A helix-borne tryptophan, met by a cluster of nonpolar binder side chains, marks the site on this target, a 4'-phosphopantetheinyl transferase domain-containing protein from Streptomyces sp. CdTB01. The binder is a 119-residue nanobody. All structures and effects on binding are computed estimates, untested by experiment.

Target sequence: MAARRALRGLLAARFPEAQDADVVYSQHGRPALAGRPDIGISVSHEGDAVAACAALGHAVGLDVQHPPPSVTDSLLRRCARGRAEALRRLPERLRAREFAWLWTVQEACVKAAGTGLAGRPWAIDVPLPALRGTWGPHHWVTLRGRTTVPLSVAYTPLPDRPRVPEST

Starting nanobody: QVKLQESGGGLVQPGGSLRLSCASSVPPVMFNRVGWYRQAPGKQRELVAGIDKFGTTFYADSVKGRFTISRDDAKNTVFLQMNSLTTEDTAVYYCNALRIYQLLSYNYWGQGTQVTVSS

Here is the predicted structure of the unmutated complex.
């Protein structure tokens, strides 16, 4: 599978000691490297686009999305919320492309948080144009200008201390 | 937790119409696609129609021109309008949602709703 090959190539190049580690999954679908929980990983596959990332000491999320052929008003209202009017004013092709950037940020953030759909990616506010920002403890950035297919990354430092006692 | 709930099945005469609904606990646009499958007694489950997150639709050849899939994002619901029904459309109809997430593919299924086309 192309996504797994991209991850393995990245690991061979940047984390060779982990290049053969098994990929395991949490109950929420976040991938991890067996024996190396200190290396955050994420992958994305959409159509013919494939991407992977890895970062020491960080939880990470990454998402790639080809711009759709069109974006309906209902999709804008659902996923862009308070940004829907700004997107609606763009010509159709530019609207679809900017929406894809917004979408990649939302998905990357939820991947970095490790919450799956419980993280409600459709509700994450992404300012326009989507360049960089934060969502809770996560930083996100679009790779605008560096890729032809919209691709975004989100990340936050992993905790380095022991488990904290229950607060309630 | 993703939950899909079908409704709208029932008994109808040949040439009649039904509209099936699939209510989703999350916005259907979060899935790569949402679709309808059907299974007649003694047969394998087969794809009927689907709609992707951006609204692109596809249909099995056996239903093209008679069935229309659509999505209402405000109601988190996907519909299958079935017109010009024949007895060969008799089956249990299942809603299915596909989400590709990281290196995994997730399929979510509803419980099914019976459609019976009979004189």
């Amino acid at each position: 599978m192309a996504a797994r090959r991209a991850l393995r190539g990245l690991l061979a190049a940047r984390f060779p000691e982990a290049q053969d580690a098994d990929v395991v999954y949490s109950q929420h679908g976040r991938p991890a490297l067996a024996g190396r929980p200190d290396i955050g990983i994420s992958v994305s596959h959409e159509g013919d686009a494939v991407a992977a990332c890895a970062a020491l000491g960080h939880a990470v999320g990454l998402d790639v999305q080809h711009p759709p052929p069109s974006v309906t008003d209902s999709l804008l209202r659902r996923c862009a919320r308070g940004r829907a009017e700004a997107l609606r004013r763009l010509p159709e092709r530019l609207r679809a492309r900017e929406f894809a950037w917004l979408w990649t940020v939302q998905e990357a953030c939820v991947k970095a948080a490790g919450t799956g759909l419980a993280g409600r990616p459709w509700a994450i506010d992404v300012p326009l144009p989507a360049l960089r920002g934060t969502w809770g403890p996560h930083h996100w950035v679009t790779l605008r200008g560096r890729t032809t297919v919209p691709l975004s990354v989100a990340y936050t430092p992993l905790p380095d201390r022991p488990r904290v006692p229950e607060s309630t | 937790q993703v939950k899909l709930q079908e409704s709208g099945g029932g008994l109808v005469q040949p040439g009649g119409s039904l509209r099936l609904s699939c209510a989703s606990s999350v916005p259907p646009v979060m899935f790569n696609r949402v679709g309808w499958y059907r299974q007649a007694p003694g047969k394998q489950r087969e794809l009927v129609a689907g709609i992707d997150k951006f609204g692109t639709t596809f249909y099995a050849d056996s239903v093209k021109g008679r069935f229309t899939i659509s999505r209402d994002d405000a109601k988190n619901t996907v519909f299958l309008q079935m017109n010009s029904l024949t007895t060969e459309d008799t089956a249990v109809y299942y809603c299915n949602a596909l989400r590709i997430y990281q290196l995994l593919s997730y399929n979510y299924w509803g419980q099914g709703t019976q459609v019976t086309v009979s004189s």

Numbering is sequential along each chain and follows no antibody scheme. The tryptophan, target W122, contacts V26, P27 and M30 of the binder's CDR1 loop. CDR2 lies against target Q65 and W103, while CDR3 reaches a surface that includes target Y25, P31 and K111. Each variant is compared with the parent sequence, the best design at that point.

The first variant combines T57A in CDR2 with Q102E in CDR3. T57 has no stable target contact, whereas Q102 rests against target P31 and K111 and hydrogen-bonds to S42 and the V43 backbone. Computationally, the binder carrying both changes binds more favorably than the parent sequence. A57 remains out of contact. E102 keeps the glutamine's interactions and also packs against S42, and binder V29 gains target W103. A carboxylate near K111 plausibly helps, although neither change is tested alone. Both are carried forward.

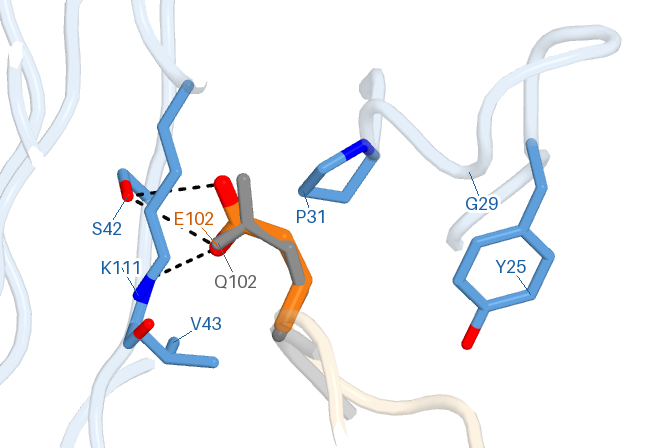
Q102E beside target P31, S42, V43 and K111, with the old side chain gray, the new one orange and target residues blue. Each close-up shows one of several predicted models, with close polar atoms joined by dashes; the discussion ignores those that don't recur across predictions.

E102L puts a nonpolar side chain in place of the glutamate bonded to target S42 and V43. Relative to the parent sequence, it greatly weakens the predicted association. No reliable bound arrangement emerges, possibly because a leucine side chain offers neither hydrogen bonds nor a charge to complement target K111.

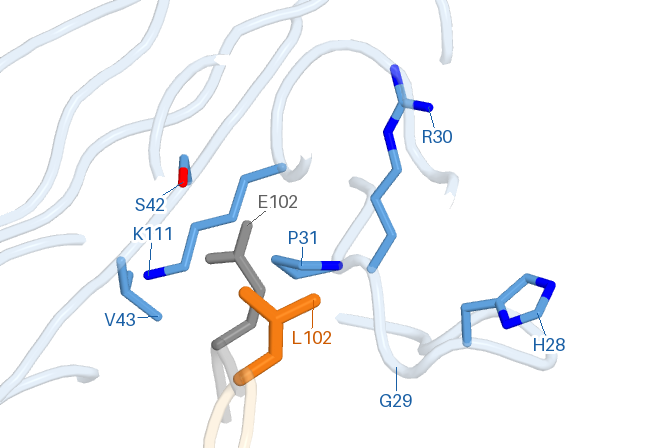
E102L with target P31, S42, V43 and K111.

L103F enlarges a CDR3 leucine that sits among target A3, R4, Y25 and V43. The predicted verdict is neutral, and leucine stays. The ring keeps those neighbors and adds target L7, V23 and P31, so wider contact does not by itself improve the design.

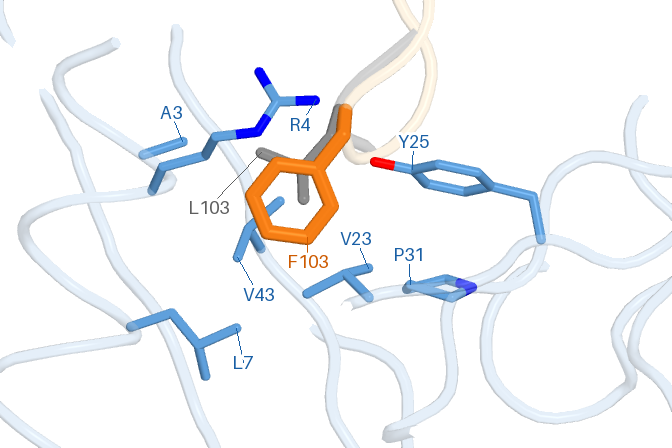
L103F among target A3, R4, L7, V23, Y25, P31 and V43.

Y106T shortens a CDR3 tyrosine that only grazes target H28 and G29. In the model, this binder associates comparably to the parent sequence, which is retained. Threonine makes no persistent contact, suggesting that the tyrosine's glancing touch contributes little.

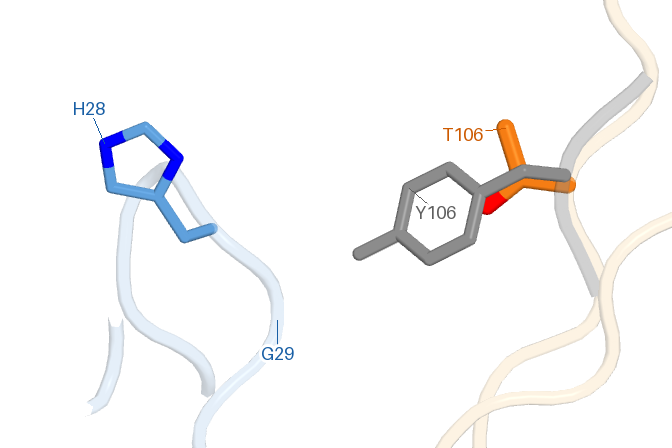
Y106T with target H28 and G29.

The next variant pairs K53M with E102F. K53, in CDR2, hydrogen-bonds to target Q65 and lies against W103, while E102 bonds to target S42 and V43. Relative to the parent sequence, the pair sharply weakens the computed association, and the binder cannot be placed with confidence. Both side chains lose their charge and hydrogen-bonding groups, and either loss could be responsible.

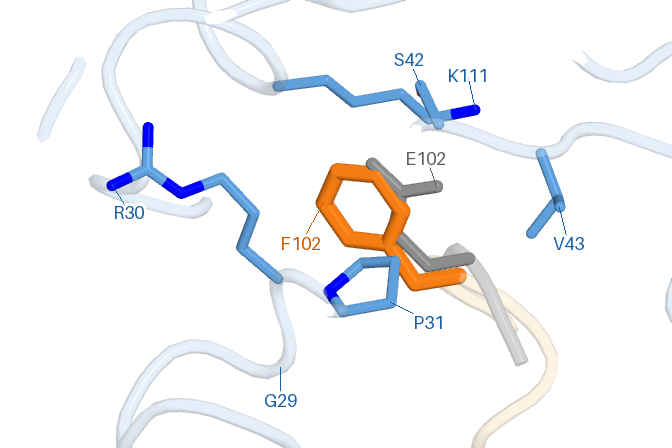
E102F with target P31, S42, V43 and K111.

Y101L and E102Y alter adjacent CDR3 residues, the tyrosine touching target G29 and K111 and the glutamate bonded to S42 and V43. The predicted verdict is a loss. L101 keeps only K111, while Y102 lies against target G29, R30, P31 and K111 and bonds to the K111 backbone. These contacts may fail to replace the bonds to S42 and V43, though the smaller residue at 101 could also contribute.

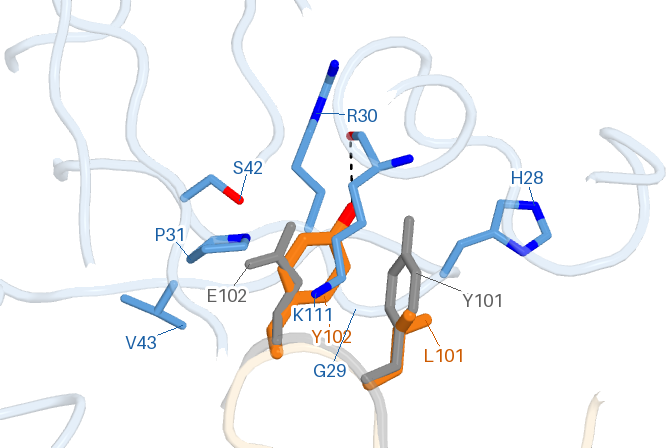
E102Y and Y101L with target G29, R30, P31, S42, V43 and K111.

Y106F removes the hydroxyl from the tyrosine that brushes target H28 and G29. Computationally, this binder compares favorably with the parent sequence, and the change is kept. F106 settles against G29. Without its hydroxyl, the ring may fit more easily against the exposed backbone of this glycine.

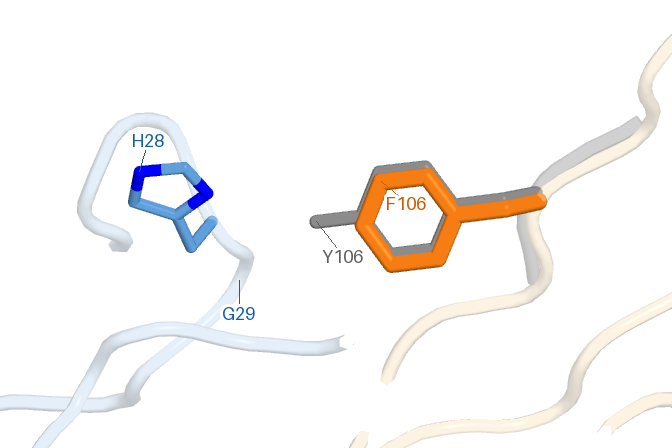
Y106F with target H28 and G29.

F54Y adds a hydroxyl to a CDR2 ring that contacts target Q65 and P68, and the accompanying F106G removes the ring beside target G29. Relative to the parent sequence, the modeled association is much weaker. Y54 hydrogen-bonds to target E46 and touches P68 and P69 but leaves Q65, while G106 has no lasting contact. The shifted ring, the lost packing or a more flexible CDR3 could each be the cause.

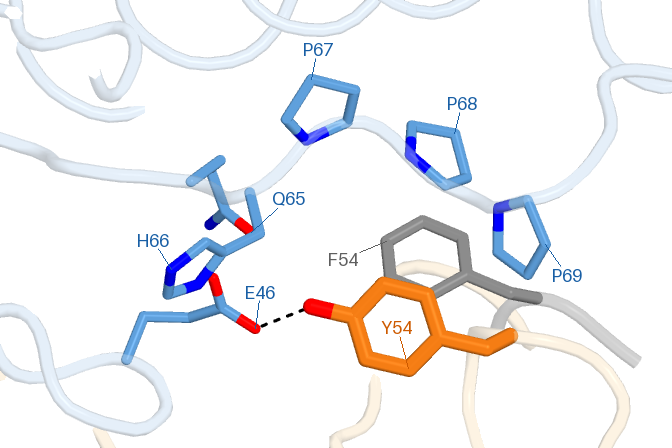
F54Y with target E46, Q65, P68 and P69.

Another variant joins P27K to F54Y. P27, in CDR1, rests against target R78 and W122, and F54 against target Q65 and P68. The predicted verdict is a large loss, with no dependable model of the complex. A lysine near R78 may be repelled, but its effect cannot be separated from that of F54Y.

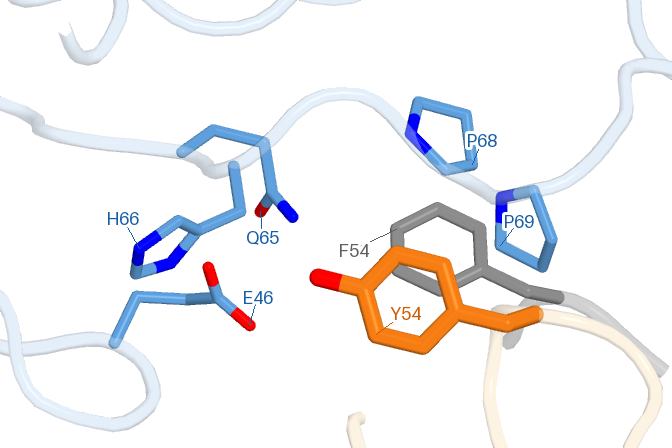
F54Y laid onto the parent's pose, with target E46, Q65, P68 and P69.

P27V and K53Q replace the proline beside target R78 and W122 and the lysine that engages target Q65 and W103. The binder carrying both is computed to bind far less favorably than the parent sequence, and its position on the target is uncertain. Valine is still nonpolar and glutamine can still hydrogen-bond, so proline's rigidity or lysine's reach and charge may be what is missing.

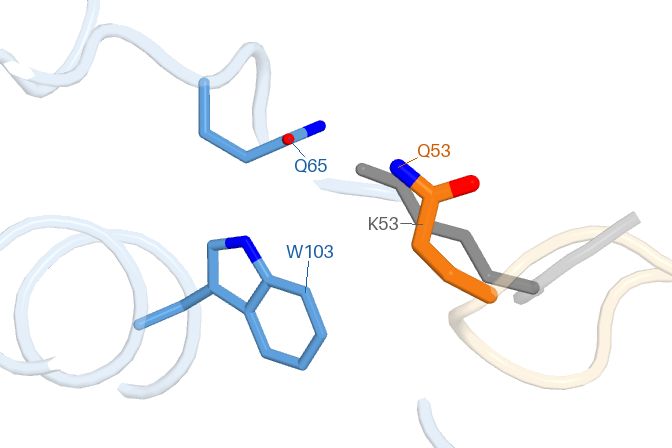
K53Q with target Q65 and W103.

L103W introduces the largest aromatic side chain where leucine meets target A3, R4, Y25 and V43. Relative to the parent sequence, it markedly weakens the predicted association. Tryptophan keeps those contacts, adds target V23 and hydrogen-bonds to Y25, while binder E102 shifts its packing from target S42 to V43. The bulky indole may be disturbing the neighboring glutamate.

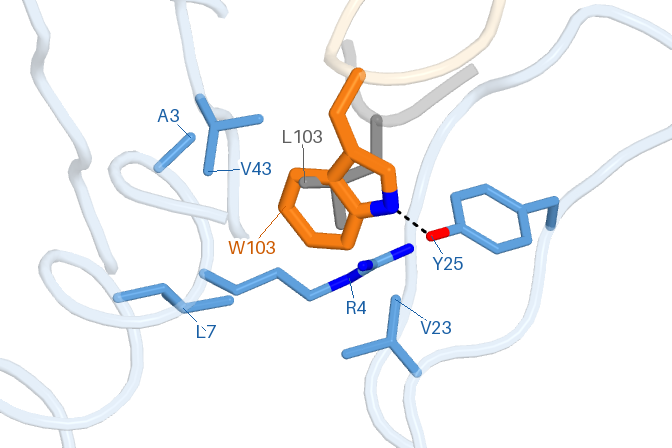
L103W among target A3, R4, V23, Y25 and V43.

L103F returns, now in a parent sequence carrying F106, with the leucine still against target A3, R4, Y25 and V43. The predicted verdict is a large loss. The ring adds target L7, V23 and P31 exactly as it did when the change was neutral, so the contacts do not explain the difference. Positions 103 and 106 may influence each other, or the prediction may be variable here.

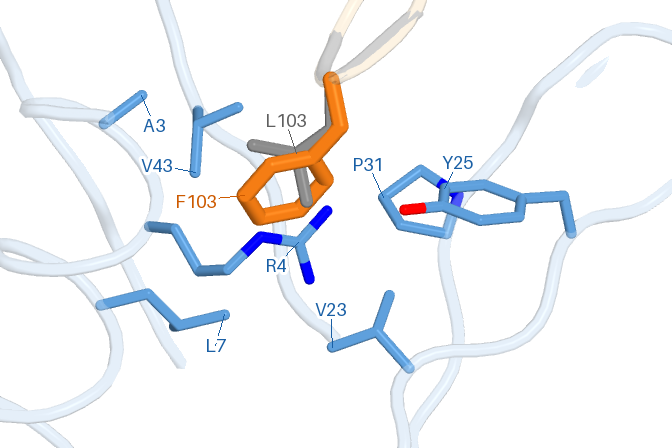
L103F with target A3, R4, L7, V23, Y25, P31 and V43.

P27F exchanges the proline against target R78 and W122 for an aromatic residue. In the model, this binder associates far less favorably than the parent sequence and finds no well-defined placement. This single change isolates position 27 and suggests that proline's compact shape, or its restraint of the CDR1 backbone, matters more than nonpolar area.

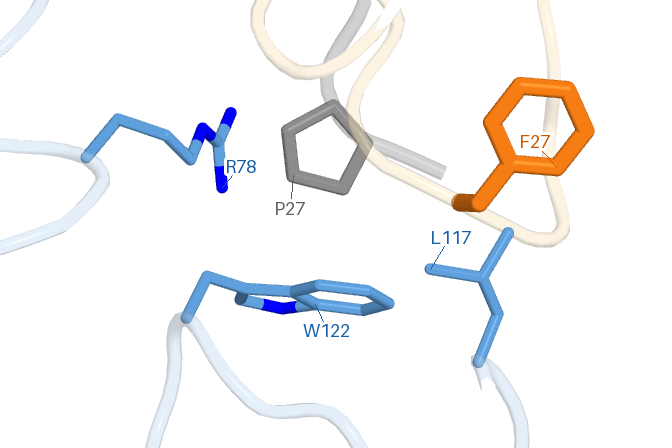
P27F laid onto the parent's pose, with target R78, L117 and W122.

V29T and F54I alter a CDR1 valine touching target L75 and W103 and the CDR2 ring touching target Q65 and P68. Relative to the parent sequence, they severely weaken the computed association, leaving no trustworthy pose. A hydroxyl among nonpolar neighbors and the loss of a flat ring are both plausible causes.

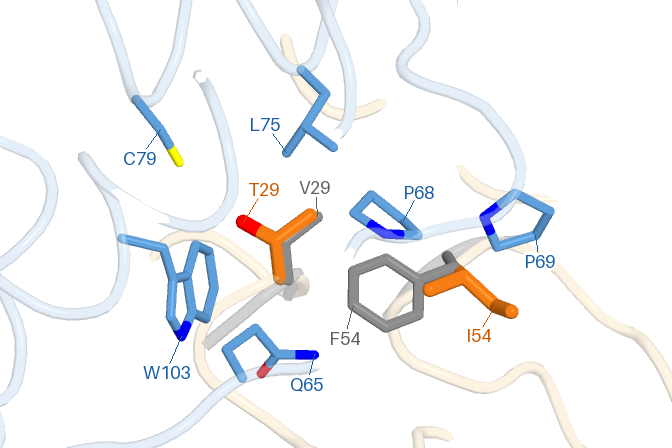
F54I and V29T laid onto the parent's pose, with target Q65, P68, L75 and W103.

L103K places a charged side chain where leucine contacts target A3, R4, Y25 and V43. The predicted verdict is a heavy loss. Lysine trades that packing for target M1 and brings its positive charge close to R4. Binder Y101 moves from target G116 to H28, and binder E102 no longer packs against S42. Repulsion and lost nonpolar contact probably act together.

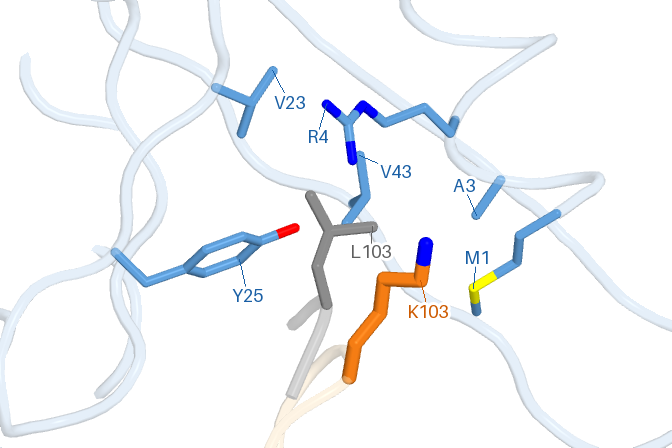
L103K with target M1, A3, R4, Y25 and V43.

D52K reverses the charge of a CDR2 residue that has no stable target contact. Computationally, the binder carrying it binds more favorably than the parent sequence, and the change is kept. K52 also stays out of steady contact, but binder F54 regains target L75 and F99, which it touched in the starting design, and framework A74 packs against target S74. The benefit therefore appears indirect, perhaps through a repositioning of CDR2.

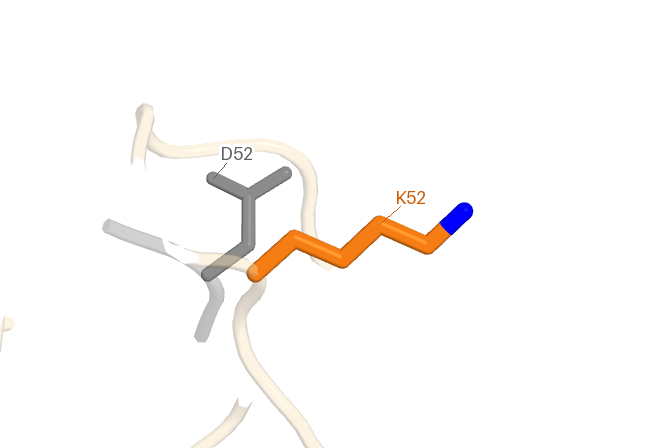
D52K, with no target residue close enough to be drawn.

The best design overall carries D52K, T57A, Q102E and Y106F. It is predicted to bind far better than the starting nanobody, and its interface is modeled with confidence.

Final sequence: QVKLQESGGGLVQPGGSLRLSCASSVPPVMFNRVGWYRQAPGKQRELVAGIKKFGTAFYADSVKGRFTISRDDAKNTVFLQMNSLTTEDTAVYYCNALRIYELLSFNYWGQGTQVTVSS

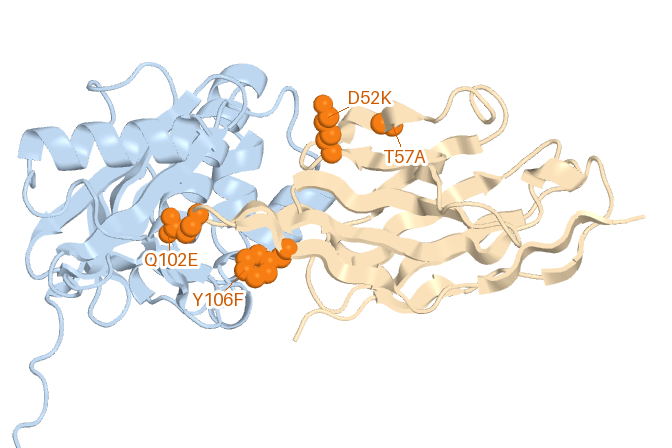
The final complex, with the target pale blue, the binder pale orange and side chains that differ from the start as orange spheres.

Against this target, the predictions favor a CDR3 with a polar anchor beside a modest nonpolar one. Binder position 102 suits glutamate, which hydrogen-bonds to target S42 and the V43 backbone next to K111, and position 103 suits leucine against target A3, R4, Y25 and V43. Binder Y101 covers target G29, K111 and G116. Phenylalanine is preferred at 106, although its G29 contact is not among the steady ones in the final model.

In CDR1, the models favor proline at 27 against target R78 and W122, with nonpolar V29 against target L75 and W103. CDR2 retains K53 on target W103 and F54 on target Q65, P68, L75 and F99, and prefers lysine to aspartate at 52. Binder positions 29, 53, 54 and 101 change only in pairs, so their individual needs are less certain. Other contacts go unvaried, including binder M30 among target W103, L117, P121 and W122, the salt bridge from binder R99 to target E107, and framework hydrogen bonds to target S74 and R78.

The predictions argue against replacing binder P27, against nonpolar or aromatic residues at 102, and against positive charge or aromatic bulk at 103, even when a larger side chain touches more of the target.